Researcher: The target is 6,7-dimethyl-8-ribityllumazine synthase from unclassified Verrucomicrobiota.

Target sequence: MSRNFPQSPEQSLLFSEEAPLITIIASEYNASFVDAMLEQTQQELRKLDSRTIIKVIRVPGALEIPLLVKLVAERHKSSAIIALGVIIRGETAHADLIAEAITHALLNLSLDYCLPVIHEVLLLNNEEQAQVRCVNGPLYRGVEAARAAIGAIAATRFI

Starting minibinder: DDDDGGGGGESPRERLIRMLRRMRNLALAMAFMAQRVINRLQDALYDAEHDKGDPDAAALAAELKAAIEKAERLYDKFMQMAQFFNELIQALQ

Folding the sequences together gives this model.
């Protein structure tokens, strides 16, 4: 069943006074999967809130994401930051450790800056899992990232 | 807490609108929390339907489908609440 949001040319899902700025930081490692997620995230953000201002920053790999999150957060302009990446086990002996380090770093940054940081740096077992979650569905993690960001913004504006 | 910063004064109408905006934003936040639950359940459902050789896969998939339907009803309810509050805000403006 399709979930429909009320929309008009002048209104958005957030019903907020200011257009959100959402910065997406996307790694280039496993680009075919990350690019598909990035496209879906941008499309869904525009659908959810047509006023959304989207800024995209590319980094070479997932380990570079936390630094860029910090740099963006320090500017205090983004309503939320979305981190997109794909790590596939077997491509490195340390995939789990890298994913854990990134998760801790992103959580700490979100808390330090009181800023939603949407963590979609995926740790997957194989390319089939990446295809289902990033490209063909039905588990579209790029769409999920957009919805999580909008929800987090709504929560911060409740406070 | 004491409101010592009342310079300029917010009218009763403006205060009501601000309260309704807070309630709308809370309803939206709850809707998207339900959406995240739906996404996790859908991920599990996909894995259960594609896990060859698990004799309990069909029963698990049925349970996950039922949980998804319940979470979808919660999502719809919170979105309806958000829309209701937004309509009240628009009527007051």
């Amino acid at each position: 069943m399709s979930r429909n949001f009320p929309q008009s040319p002048e209104q958005s899902l957030l019903f907020s006074e200011e257009a959100p700025l959402i910065t997406i930081i996307a790694s280039e490692y496993n680009a075919s999967f990350v690019d598909a997620m990035l496209e879906q995230t941008q499309q869904e953000l525009r659908k959810l809130d047509s006023r959304t201002i989207i800024k995209v920053i590319r980094v070479p790999g997932a380990l570079e994401i936390p630094l860029l999150v910090k740099l963006v957060a320090e500017r205090h302009k983004s309503s939320a930051i979305i981190a997109l990446g794909v790590i596939i086990r077997g491509e490195t002996a340390h995939a789990d450790l890298i994913a854990e380090a990134i998760t801790h770093a992103l959580l700490n940054l979100s808390l330090d800056y009181c800023l939603p940081v949407i963590h979609e740096v995926l740790l997957l077992n194989n390319e089939e899992q990446a295809q289902v979650r990033c490209v063909n569905g039905p588990l579209y993690r790029g769409v999920e990232a957009a919805r999580a960001a909008i929800g987090a913004i709504a929560a911060t504006r409740f406070i | 807490d004491d409101d010592d910063g009342g310079g300029g004064g917010e009218s009763p109408r403006e205060r009501l609108i601000r309260m309704l905006r807070r309630m709308r934003n809370l309803a939206l936040a709850m809707a998207f929390m339900a959406q995240r639950v739906i996404n996790r359940l859908q991920d599990a459902l996909y894995d259960a339907e594609h896990d060859k050789g698990d004799p309990d896969a069909a029963a698990l998939a049925a349970e996950l489908k039922a949980a998804i339907e319940k979470a979808e009803r919660l999502y719809d309810k919170f979105m309806q609440m958000a829309q209701f509050f937004n309509e009240l805000i628009q009527a007051l403006q």

Modeller: All structures and binding effects here are computed predictions, not measurements.

Researcher: What does Y75→F in the binder's second helix do?

Modeller: It is predicted to be very helpful. The tyrosine lies against target R3 and F5, whereas the phenylalanine rests on target P6. A ring without its hydroxyl may suit that nonpolar proline better. This mutant becomes the reference, the design to beat.

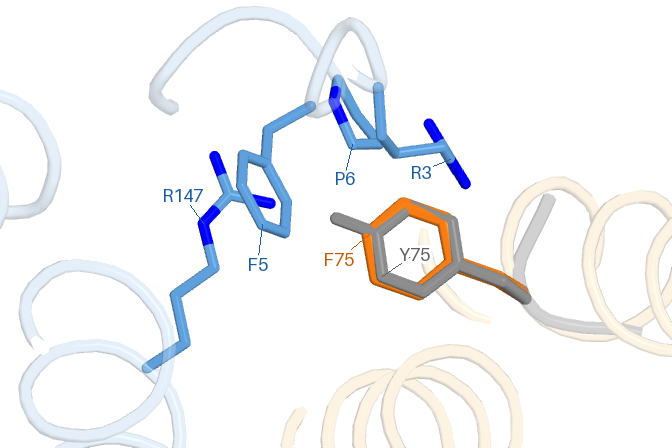
Y75→F, with the old side chain in gray, the new one in orange and target R3, F5, P6 and R147 in blue. In every panel, a dashed line is a polar contact in that particular model; a bond that most other predictions lack is treated as absent in the text.

Researcher: And Q35→E, in the first helix?

Modeller: That is predicted to be harmful. The glutamine touches target F5 and hydrogen-bonds to target R147. Glutamate forms a salt bridge with R147 but leaves F5, and the pairing may not repay the cost of partly burying a charge. Q35 stays.

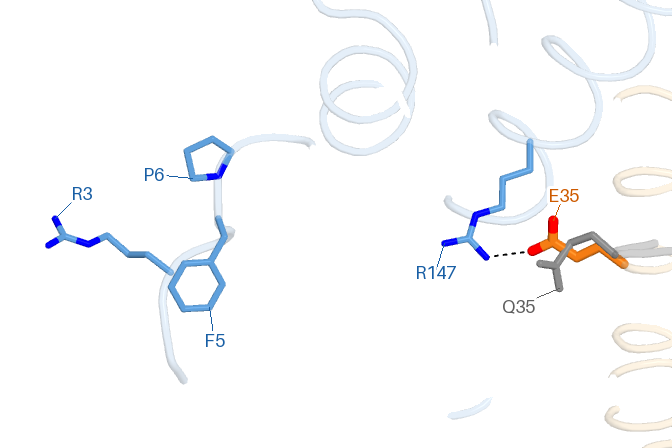
Q35→E beside target R3, F5, P6 and R147.

Researcher: What about A82→F, in the second helix?

Modeller: The prediction is harmless, with no real change. Alanine has no steady partner, while phenylalanine reaches target L13. However, the binder shifts, and its R21 and R24 lose their salt bridges to target E17, perhaps cancelling the gain. The reference keeps A82.

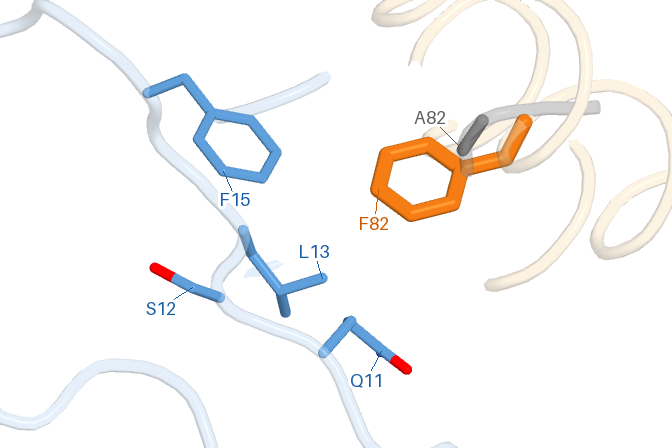
A82→F near target Q11, S12, L13 and F15.

Researcher: Suppose we combine F32→W and E72→F.

Modeller: Together they are predicted to be harmful. In the first helix, F32 sits against target L48, R147, I150 and G151; tryptophan adds target P9 but loses I150. In the second, F72 touches target R3, F5 and P6 but gives up the glutamate's salt bridge to R3. Binder Q35 also loses its hydrogen bond to target R147. The added aromatic surface apparently cannot make up for these losses, and neither replacement is kept.

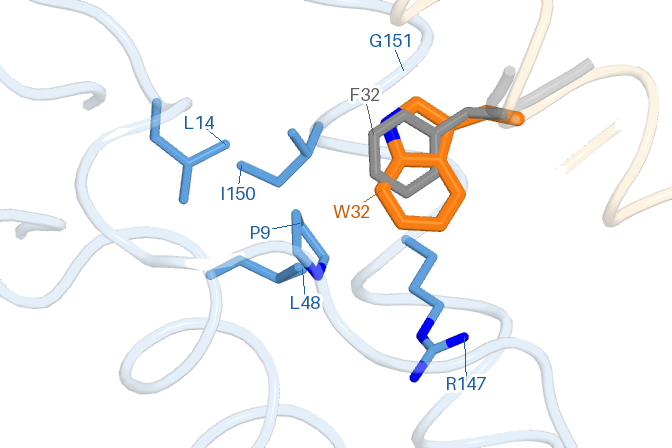
F32→W among target P9, L48, R147, I150 and G151.

Researcher: How do N25→M, L26→V and R40→Y fare, all in the first helix?

Modeller: They are predicted to be very harmful. In the reference, binder N25 and L26 lean on target F158, and binder R40 pairs with target E144 despite the nearby positive charge of target R141. Tyrosine cannot form that salt bridge, but the mutant has no reliable placement on the target, so its contacts cannot explain the result. All are dropped.

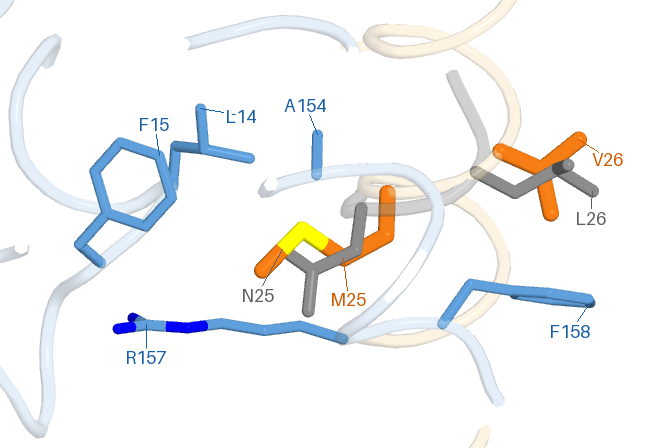
N25→M and L26→V near target A154, R157 and F158.

Researcher: What happens with R21→E and L28→M, on that same helix?

Modeller: This pair is predicted to be harmful. Binder R21 forms a salt bridge with target E17, and glutamate puts a like charge there instead. Methionine at 28 extends the leucine's contact with target L14 to L13, F15 and A154. Repulsion plausibly outweighs the wider packing, though the effects are not separated. The reference stands.

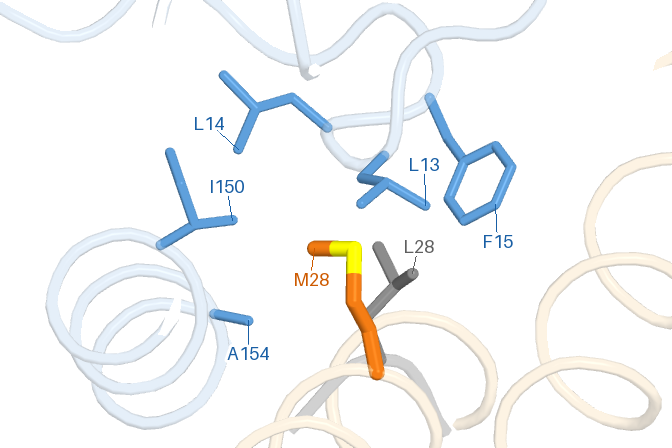
L28→M beside target L13, L14, F15 and A154.

Researcher: And Q35→E again, with M79→W in the second helix?

Modeller: That combination is predicted to be very helpful. Binder M79 only grazes target P9, while tryptophan lies against target P6 and L14. Binder E35 again trades the glutamine's contact with target F5 for a salt bridge to target R147, but now pairs with target R3 too. Since Q35→E alone is unfavorable, the tryptophan probably makes the difference, through its own packing or by helping the glutamate sit better. Both enter the reference.

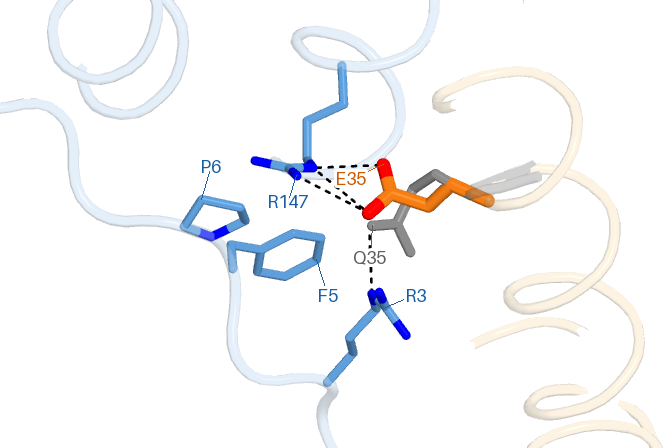
Q35→E, in the mutant also carrying M79→W, with target R3, F5, P6 and R147.

Researcher: What of Q42→V, Y46→L and D76→E?

Modeller: The set is predicted to be very harmful. Late in the first helix, Y46 covers target V132, P138 and L139, and the smaller leucine misses V132. V42 touches target M1 and L139, which glutamine merely brushes, and E76 reaches target P6, where aspartate has no steady partner. Farther away, binder R22 and N25 lose packing against target F158, and N25 against R157. Those losses may outweigh the gains, and nothing is carried forward.

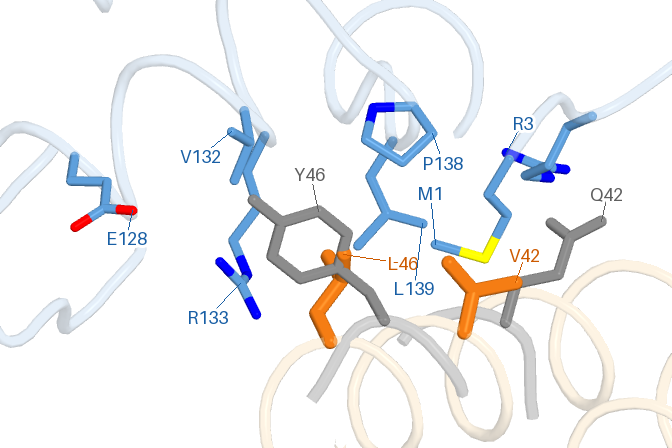
Y46→L and Q42→V with target M1, R3, V132, P138 and L139.

Researcher: Does R22→K, early in the first helix, matter?

Modeller: It is predicted to be harmless, leaving things about level. Lysine retains the arginine's hydrogen bond to the backbone of target F158 but not its packing there, suggesting that the packing is dispensable. The reference keeps R22.

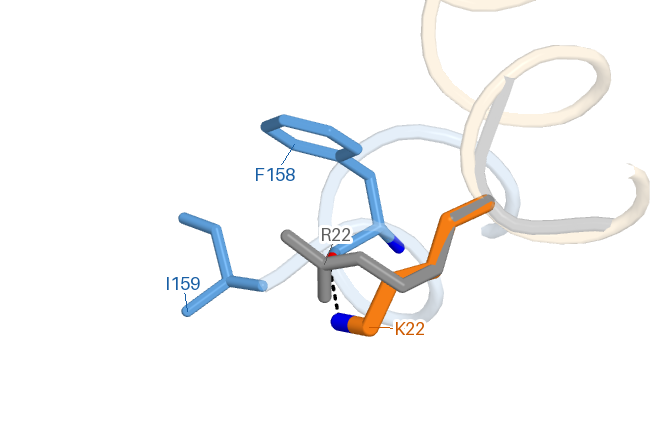
R22→K beside target F158 and I159.

Researcher: How about L28→I with F32→M?

Modeller: Very harmful, by prediction. Binder L28 contacts target L14, F15 and A154, and isoleucine keeps only A154. Binder F32 contacts target R147, I150 and G151, and methionine keeps only G151. The binder also shifts. The replacements are still hydrophobic, so shape seems to matter here. Both are discarded.

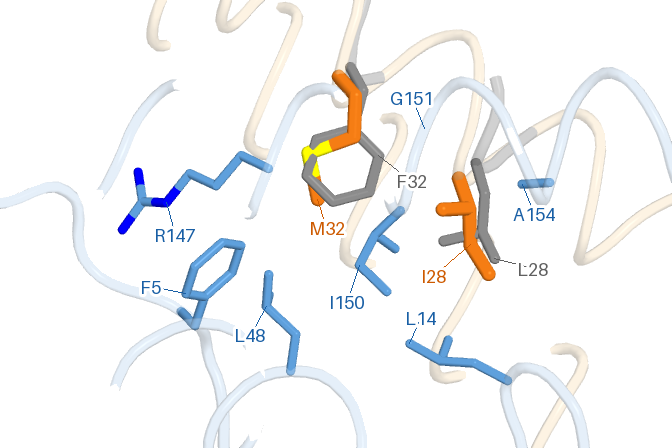
F32→M and L28→I with target L14, R147, I150, G151 and A154.

Researcher: And I38→L with F75→M?

Modeller: These are predicted to be harmful. Binder I38 rests against target R3, which leucine hardly reaches. M75 still touches target P6, though a flexible chain may fit proline less well than a flat ring. Binder R24 also moves from target L14 and F15 toward L13. Either replacement could be responsible, and the reference is unchanged.

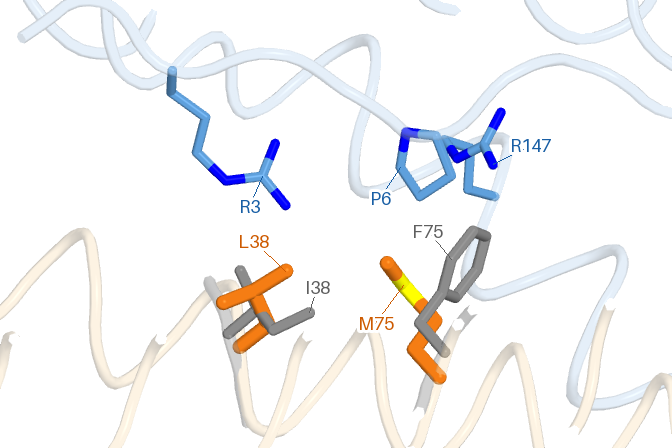
F75→M and I38→L near target R3, P6 and R147.

Researcher: What does N86→A do, late in the second helix?

Modeller: It is predicted to be harmful. The asparagine only skims target L13 and L14, and alanine skims L13. Binder E35 and I38 lose their packing on target R3, but the local contacts do not explain why. N86 stays.

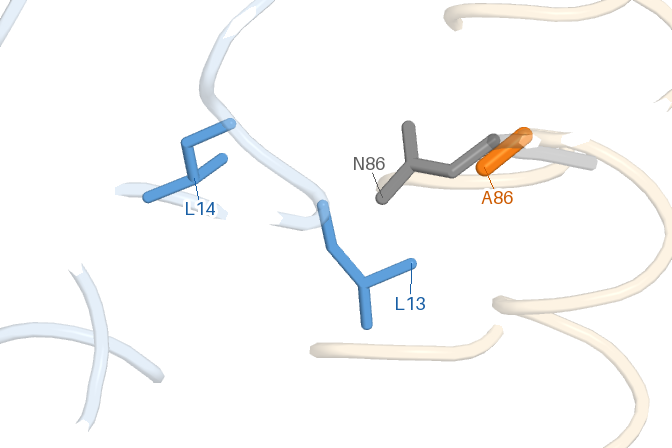
N86→A beside target L13 and L14.

Researcher: Take R21→S, R22→K and Q42→E together.

Modeller: The prediction is that they are helpful. Binder S21 gives up the salt bridge to target E17 but still touches it, and hydrogen-bonds to target S16. K22 bonds to the backbone of target R157 as well as F158. E42 settles against target R3, which glutamine only brushes, and its charge may suit that arginine. Binder R24 also gains a hydrogen bond to target S16. R22→K is neutral alone, so the benefit probably involves the other replacements. This mutant becomes the reference.

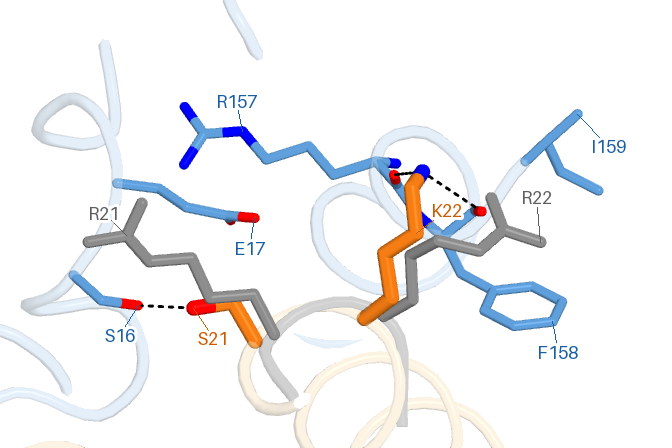
R22→K and R21→S with target S16, E17, R157 and F158.

Researcher: What about L26→Y, D43→S and E72→H?

Modeller: That mutant is predicted to be very harmful. Binder D43 forms salt bridges with target R133 and R141, whereas serine scarcely reaches target R133 and L139. Y26 touches target F158 as leucine does, and neither residue at 72 has a steady partner. The lost charge pairing is the likeliest cause, though it is not isolated. None is adopted.

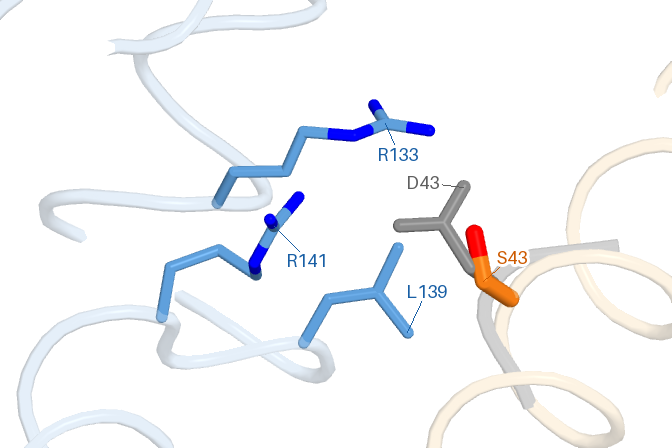
D43→S near target R133, L139 and R141.

Researcher: And A29→S, I38→V and N39→H, along the first helix?

Modeller: They too are predicted to be very harmful. Serine at 29 adds target A154 to the alanine's contact with A155, placing a hydroxyl against nonpolar side chains. The shorter V38 loses target R3. H39 still touches target E144 but lacks the asparagine's hydrogen bond to R3. Loosening the hold on R3 may contribute, and the reference stays.

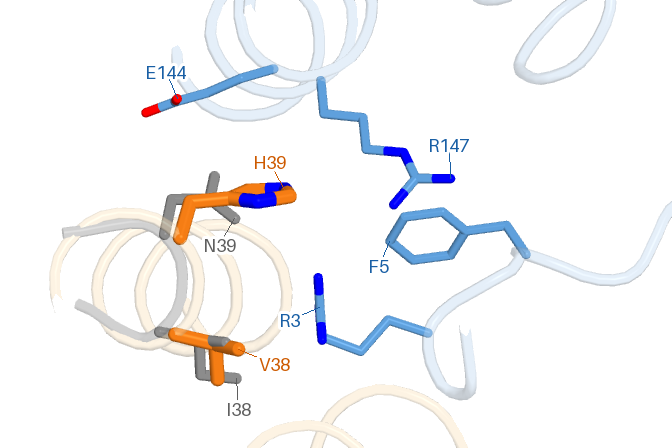
N39→H and I38→V with target R3, F5, E144 and R147.

Researcher: Which design is best overall?

Modeller: The one carrying R21→S, R22→K, Q35→E, Q42→E, Y75→F and M79→W, which is predicted to be far better than the start.

Final sequence: DDDDGGGGGESPRERLIRMLSKMRNLALAMAFMAERVINRLEDALYDAEHDKGDPDAAALAAELKAAIEKAERLFDKFWQMAQFFNELIQALQ

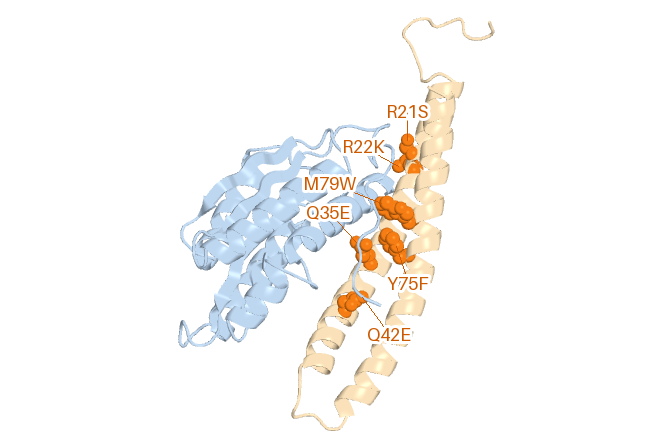
The final complex, with the target in pale blue, the binder in pale orange and side chains that differ from the start as orange spheres.

Researcher: What does this target want from a binder?

Modeller: The predictions favor a first helix with well-fitted nonpolar side chains: binder L28, A29 and F32 against target L13 and the stretch from R147 to A155, and binder Y46 over target V132, P138 and L139. On the second helix they favor aromatic F75 and W79 against target P6, and keeping binder N86.

They also favor acids facing the target's arginines: binder D43 at R133 and R141, and binder E35 at R3 and R147, though E35 pays off only alongside W79. Binder I38, N39 and E42 surround target R3, while binder S21 and K22 offer hydrogen bonds to target S16 and the backbone of R157 and F158.

With the caveat that most of these changes come in groups, the predictions argue against an acid facing target E17, against reshaping binder 28 and 32, and against trimming binder 38, 43 or 46. Extra bulk is not expected to help when it costs existing polar contacts.